# A minibinder interface on a bacterial glyoxylase

The target was a glyoxylase from Sorangium cellulosum. Its site combined strands, loops and a helical edge, which the 92-residue binder met mainly through a long loop and its third helix. All structures and outcomes here were computed, so experiments might tell a different story.

Target sequence: MTKSQVHPVPEGQTCFPYLSTRNAAEAIGFYERAFGARAASRIEMPDGRLGHAELSIGRARFFLSDEYPDLGAVGPQTLGGTSVSVVVYVEDVDALVAQAAAAGATIERPPQDQPHGDRMAWIRDPYGHRWGVASRIEAVSPEEMQKRLSAT

Starting binder: HDARRHRERAEEYRRIARELREGEHDDDPEEALIEVAARHGFAGSPLMHFPFGSGRNVDDETLNRFVRAYMEGLAQYFDREAEEEERRARRQ

Predicted starting complex, target first:
Amino acid sequence: MTKSQVHPVPEGQTCFPYLSTRNAAEAIGFYERAFGARAASRIEMPDGRLGHAELSIGRARFFLSDEYPDLGAVGPQTLGGTSVSVVVYVEDVDALVAQAAAAGATIERPPQDQPHGDRMAWIRDPYGHRWGVASRIEAVSPEEMQKRLSAT
Amino acid sequence: HDARRHRERAEEYRRIARELREGEHDDDPEEALIEVAARHGFAGSPLMHFPFGSGRNVDDETLNRFVRAYMEGLAQYFDREAEEEERRARRQ
């Protein structure tokens, strides 16, 4: 009587970063402390590495695993850099950046107001992944935006 | 009433874990994983997204070894979910 089912396509978010780190179980702890992330669906492999987890920062979701070089899954610690930054909107960028720094992130650019109404910071986590953290603090009309750009 | 619902969920999770462990012995473990997931409604879910890098040729033996290990990890995950539901049933 059982009918096969297929999980529906996610609504709201249809692009998900998949991050790899060394010591990914430790990295979950960092993301929890730094970003208030919640972890779910943790799949621990028999060899003790993390095979998969889903983390969320508010409504934003991303995936995490340990490195699996034989499958080509490696992170910035192995590559010596990354070509991706993940930008996340949060309620209070100042509070979050202070929390992330206390957890071990490096602040590359401290929170600053931008002409378009965001207050934004750039941080690097201990695993080499880069994050933009932003709060929308002002609604800026197209006309006001043009004035601001002309004045600089 | 609530306790029965929790026990039923726990039994389903235990069933999933058993089927995953049986599939570890399949000659095609990825197909076995997909079949278990489809039968139990998580085919295409995030639980089916495991780490692959692009740009490398991965032979079948390496892939199958990883998938068998992942199925065991996933079976343990479902056993933990069952244990949580059993605790909830006992609190009723």
């Amino acid at each position: 009587m059982t009918k096969s089912q297929v999980h529906p396509v996610p609504e709201g978010q249809t692009c998900f970063p998949y991050l790899s780190t060394r010591n990914a179980a430790e990295a979950i702890g960092f993301y929890e402390r730094a970003f208030g992330a919640r972890a779910a669906s943790r799949i621990e492999m028999p060899d003790g590495r993390l095979g998969h987890a889903e983390l969320s920062i508010g409504r934003a979701r991303f995936f995490l695993s340990d490195e699996y070089p034989d499958l080509g899954a490696v992170g910035p610690q192995t590559l010596g850099g990354t070509s991706v930054s993940v930008v996340v909107y949060v309620e209070d960028v100042d509070a979050l950046v202070a929390q992330a720094a206390a957890a071990g992130a490096t602040i590359e650019r401290p929170p600053q107001d931008q002409p378009h109404g965001d207050r934004m910071a750039w941080i690097r986590d201990p695993y080499g992944h880069r994050w933009g953290v932003a709060s929308r603090i002002e609604a800026v009309s197209p006309e006001e935006m043009q004035k601001r750009l002309s004045a600089t | 009433h609530d306790a029965r619902r929790h026990r039923e969920r726990a039994e389903e999770y235990r069933r999933i874990a058993r089927e995953l462990r049986e599939g570890e012995h399949d000659d095609d473990p990825e197909e076995a994983l997909i079949e278990v997931a489809a039968r139990h409604g998580f085919a295409g879910s995030p639980l089916m997204h495991f780490p692959f890098g692009s740009g490398r040729n991965v032979d079948d033996e390496t892939l199958n070894r990883f998938v068998r290990a992942y199925m065991e990890g996933l079976a343990q995950y479902f056993d933990r979910e069952a244990e949580e539901e059993e605790r909830r049933a006992r609190r009723q």

Each design added mutations to the reference, the best binder so far. Residues belong to the binder unless labelled as the target's.

## Helix 2 and the N-terminus

The first design was H1S+A38R. His1 had no stable contact, while Ala38 in helix 2 shared a backbone hydrogen bond with target Gln5. Predicted affinity climbed, and this became the reference. Neither new residue engaged the target, and the Ala43 backbone bond to target His7 also vanished, so the contacts did not explain the gain.

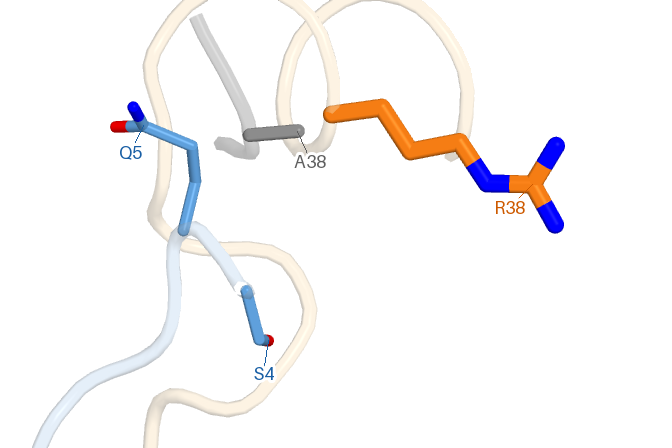
A38R near target Ser4 and Gln5, with the old side chain gray, the new orange and target residues blue. Throughout, dashed lines are the polar contacts of just the one model drawn; a bond that most other predictions lack is treated as absent in the text.

## The long loop and helix 3

H49Y+F66L+G73R+Y77H came next. His49 hydrogen-bonded through its backbone to target Tyr18 and His52 and lay against target Phe63. On helix 3, Phe66 nestled among target Met45, Tyr68 and Leu71, Gly73 grazed target Ile43 and Glu44, and Tyr77 covered target Ser41 and Ile43.

This binder was a weaker predicted hit than the reference. Tyr49 lacked the hydrogen bonds and Leu66 reached only target Leu71, although His77 kept its partners and Arg73 bonded to the backbone of target Glu44. The losses probably outweighed the gains, but no mutation was isolated.

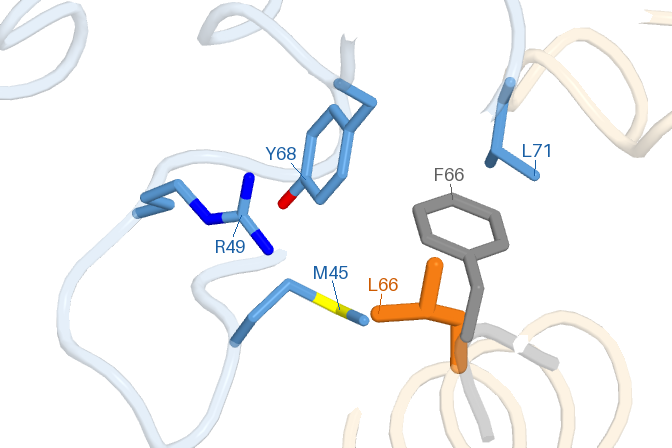
F66L beside target Met45, Tyr68 and Leu71.

E22A+F42Y changed a helix 1 residue and a loop residue, neither with a lasting target partner. By prediction, it plausibly bound about the same, and the reference stayed. The replacements likewise remained unengaged.

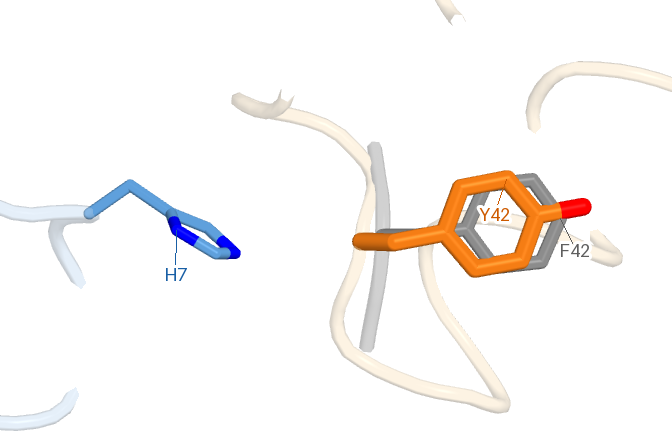
F42Y near target His7.

H25E+L47A+H49Q+F50Q altered His49 again, along with noncontacting His25, Leu47 on target Ile43, and Phe50, which brushed target Tyr18. The models suggested it may well bind just as before, and it was not kept. Gln49 retained the backbone bond to target Tyr18, while Ala47 and Gln50 made only glancing contact. Histidine itself seemed dispensable at position 49.

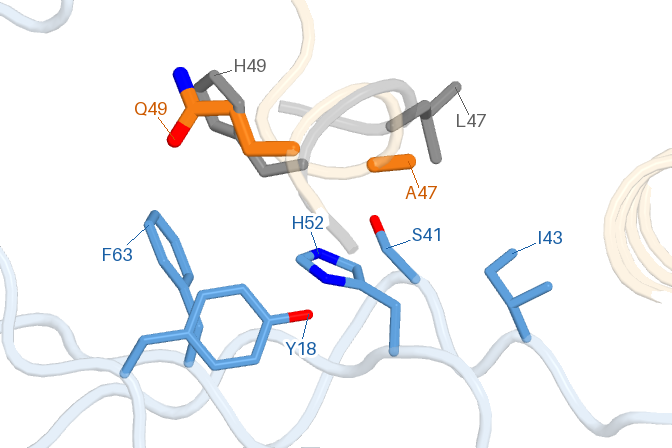
H49Q+L47A among target Tyr18, Ile43, His52 and Phe63.

Y77P replaced the ring lying over target Ser41 and Ile43. Computed affinity fell. Pro77 only skimmed the target, and Arg80 lost its hydrogen bond to the backbone of target Arg42. Proline offers less packing surface and lacks the amide hydrogen a helix uses, so it may also have disturbed helix 3.

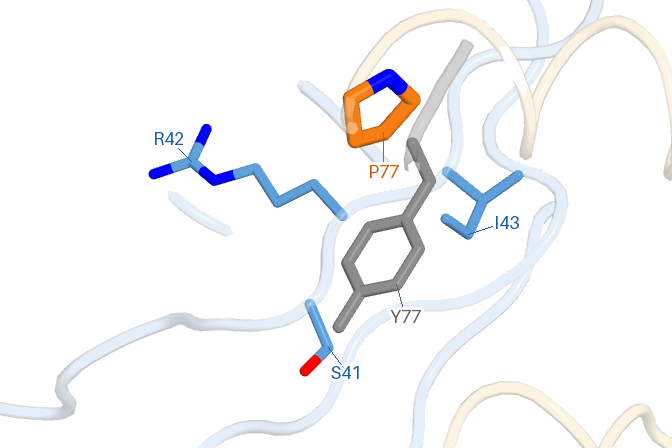
Y77P beside target Ser41, Arg42 and Ile43.

## Along the loop

R56G+V58G removed side chains resting on target Gly72 and Leu71, respectively. The result was a comparable predicted hit, leaving the reference unchanged. Neither glycine held a contact, but Thr62 and Leu63 settled against target Leu71, perhaps compensating.

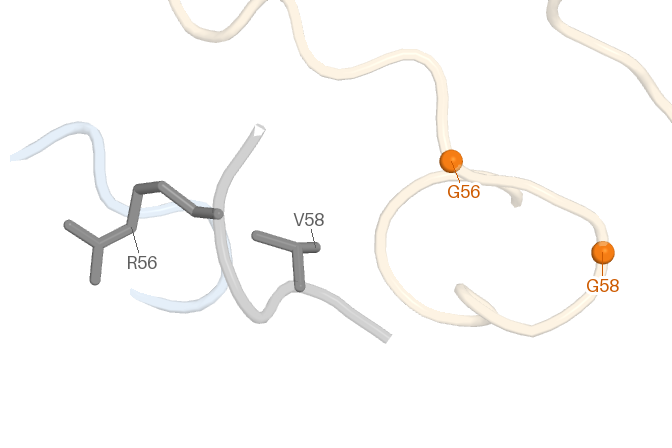
R56G+V58G, with the old binder laid onto the new pose.

In F42L+P46K+F50L+Y77Q, the original Pro46 had a backbone bond to target His52 and leaned on target Phe63. Tyr77 covered target Ser41 and Ile43, while the phenylalanines had little or no contact. As modelled, this design plausibly bound worse. Lys46 disengaged, Gln77 merely grazed the target, and the Arg80 bond disappeared. Losing the proline and tyrosine rings was a likely cause, though their effects could not be separated.

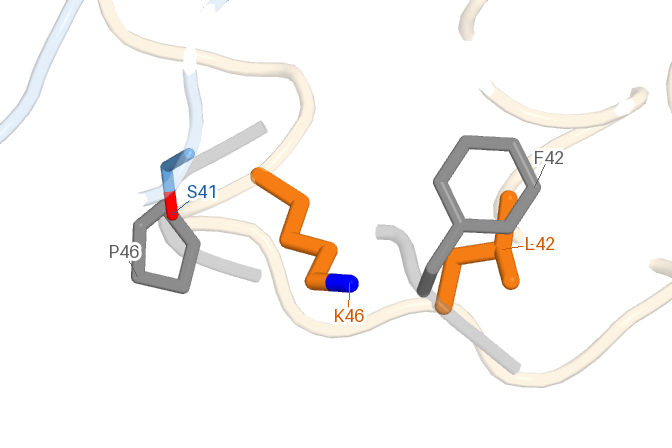
P46K+F42L near target Ser41, with the old binder laid onto the new pose.

F52Q changed a loop residue with no persistent contact in this reference. The binder was expected to hold about as avidly as before, and the mutation was set aside. Gln52 brushed target Leu71 and Ala73, suggesting that an aromatic ring was optional here.

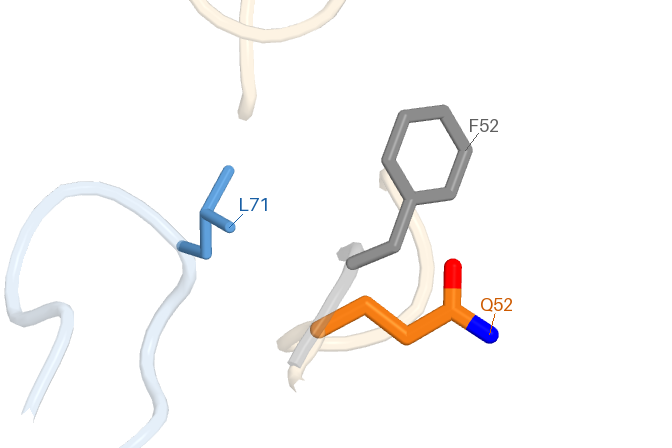
F52Q beside target Leu71.

H49L replaced the histidine that bonded to target Tyr18 and His52 and met target Phe63. Predicted affinity rose, making this the reference. Leu49 kept the backbone bond to target Tyr18 and the packing against target Phe63. A backbone bond needs no polar side chain, and nonpolar leucine probably suited these aromatic neighbours while costing less to strip of water.

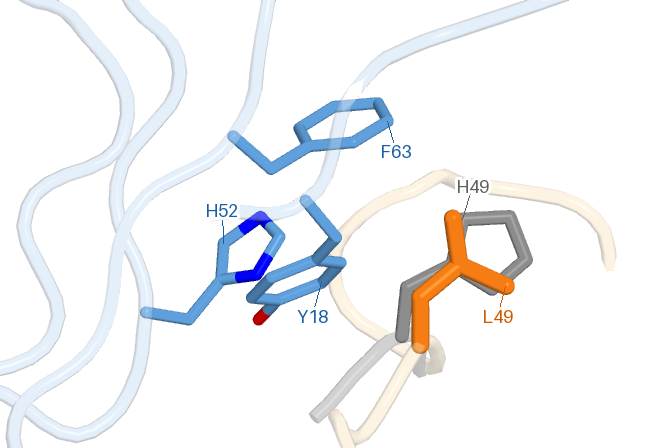
H49L among target Tyr18, His52 and Phe63.

G44L+S54A altered loop residues that had no regular target partners. It gave a weaker predicted hit. The replacements found no partners either, and Thr62 left target Asp70 and Leu71. An indirect change in loop shape was possible, but the cause remained unclear.

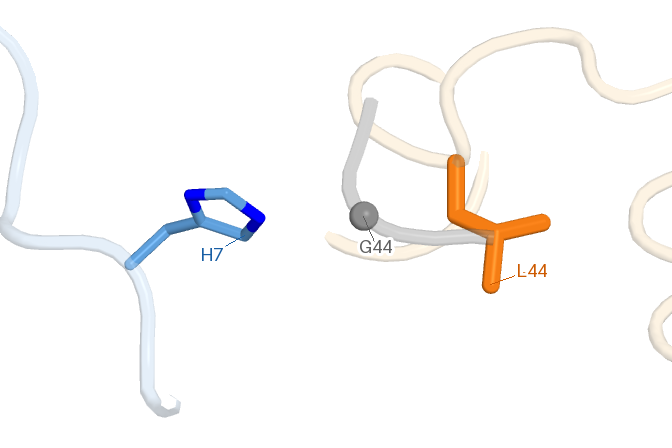
G44L near target His7.

## Helix 3 and its surroundings

S1H+V58M+F66L+Y77H involved noncontacting Ser1, Val58 on target Leu71, Phe66 among target Met45, Tyr68 and Leu71, and Tyr77 over target Ser41 and Ile43. By prediction, it plausibly bound far worse. Met58 added target Asp70 and His77 kept its partners, but Leu66 missed target Met45, and Leu49 lost its bond to target Tyr18. F66L+Y77H had now featured in two losing designs, casting suspicion on that pair without isolating either mutation.

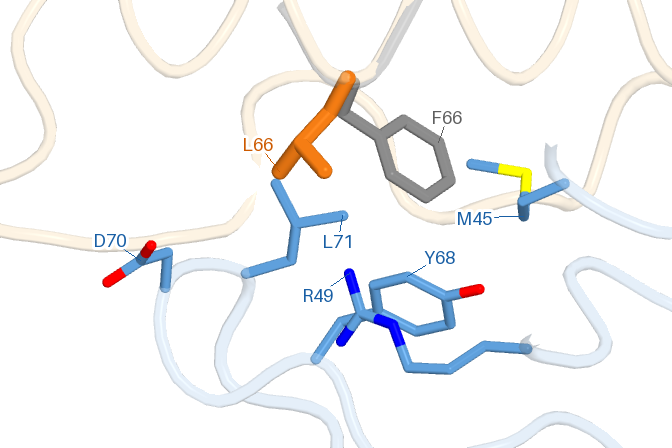
F66L among target Met45, Tyr68, Asp70 and Leu71.

R38E+G44D+F50M+Q92S changed only residues lacking stable contacts. The models indicated it may well bind more avidly, and it became the reference. Met50 just brushed target Tyr18, but nearby Leu47 gained target Ser41, and Pro51 gained target Ser65 and Tyr68 while leaving target Ala73. Thr62 lost its contacts. The loop perhaps seated better, though no single mutation could be credited.

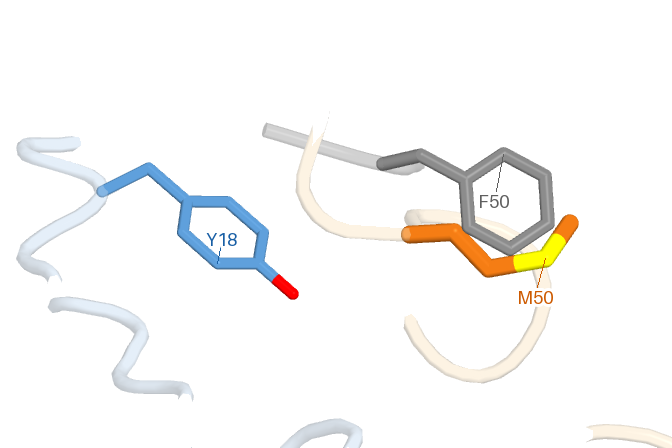
F50M beside target Tyr18.

R56M+F66N replaced Arg56, by then unengaged, and the ring among target Met45, Tyr68 and Leu71. Modelled affinity dropped. Met56 found no partner, and Asn66 retained only target Leu71. A small polar amide was probably a poor match for this hydrophobic patch.

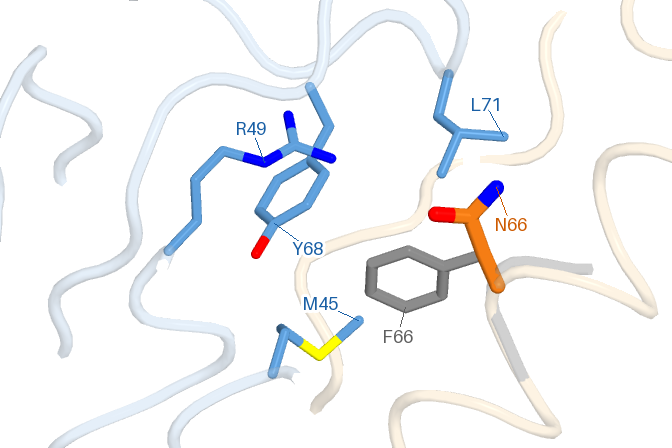
F66N beside target Met45, Tyr68 and Leu71.

E38D+Y70H altered noncontacting Glu38 and Tyr70, which spanned target Ile43, Met45, Gly51 and His52. This was a far weaker predicted hit. Asp38 grazed target Lys3, His70 no longer reached target Gly51 or His52, and Leu49 lost its backbone bonds. Tyrosine's longer reach may have both filled the site and supported the neighbouring loop.

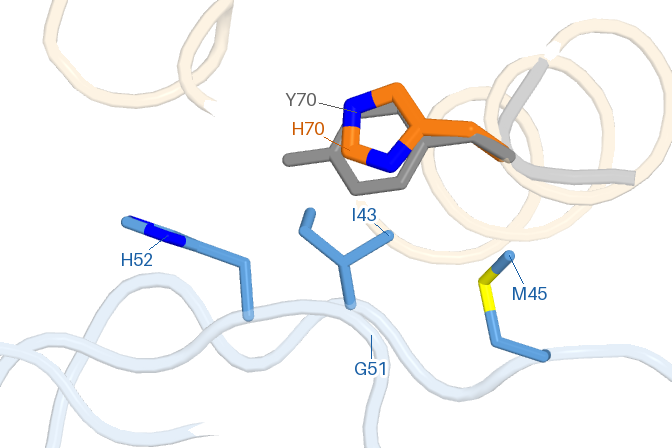
Y70H among target Ile43, Met45, Gly51 and His52.

In E22A+M50H+S54V+G73A, Glu22 had no partner, while the others made light contact: Met50 with target Tyr18, Ser54 with target Gly72, and Gly73 with target Ile43 and Glu44. As computed, it plausibly bound worse. His50 and Val54 stayed peripheral and Ala73 met target Met45, but Leu47 left target Ser41 and Pro51 left target Tyr68. Added bulk may have shifted the loop.

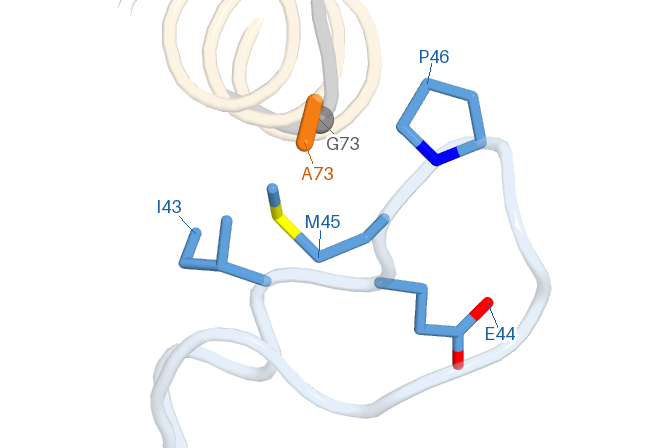
G73A beside target Ile43, Glu44, Met45 and Pro46.

## The interface as a whole

The best design carried H1S+A38E+G44D+H49L+F50M+Q92S. It was predicted to bind far better than the start, with a confidently modelled interface.

Final binder: SDARRHRERAEEYRRIARELREGEHDDDPEEALIEVAERHGFADSPLMLMPFGSGRNVDDETLNRFVRAYMEGLAQYFDREAEEEERRARRS

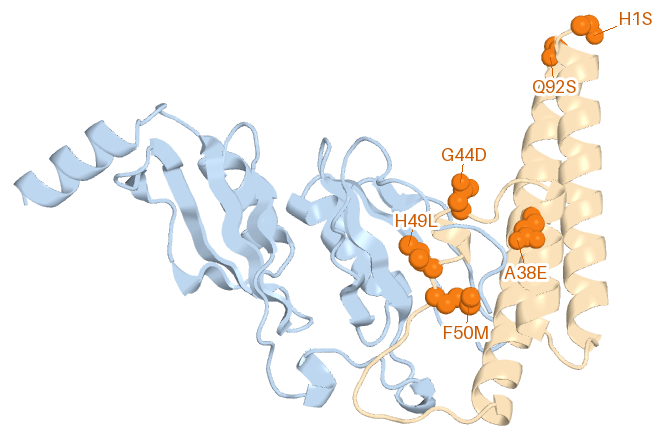
The final complex, with the target pale blue, the binder pale orange and side chains differing from the start as orange spheres.

The predictions favored large aromatics along helix 3: Phe66 against target Met45, Tyr68 and Leu71, Tyr70 reaching from target Ile43 to His52, and Tyr77 over target Ser41 and Ile43. In the loop, they favored Pro46 and nonpolar Leu49, combining backbone hydrogen bonds with packing against target Phe63, and Pro51 rested on target Tyr18, Ser65 and Tyr68. Positions 52, 56 and 58 appeared more forgiving.

The models argued against smaller or more polar replacements for the helix aromatics, and against proline at position 77, although much of the evidence came from combined mutations. Even changes without direct contacts moved predicted binding in both directions, so such positions could not be assumed neutral.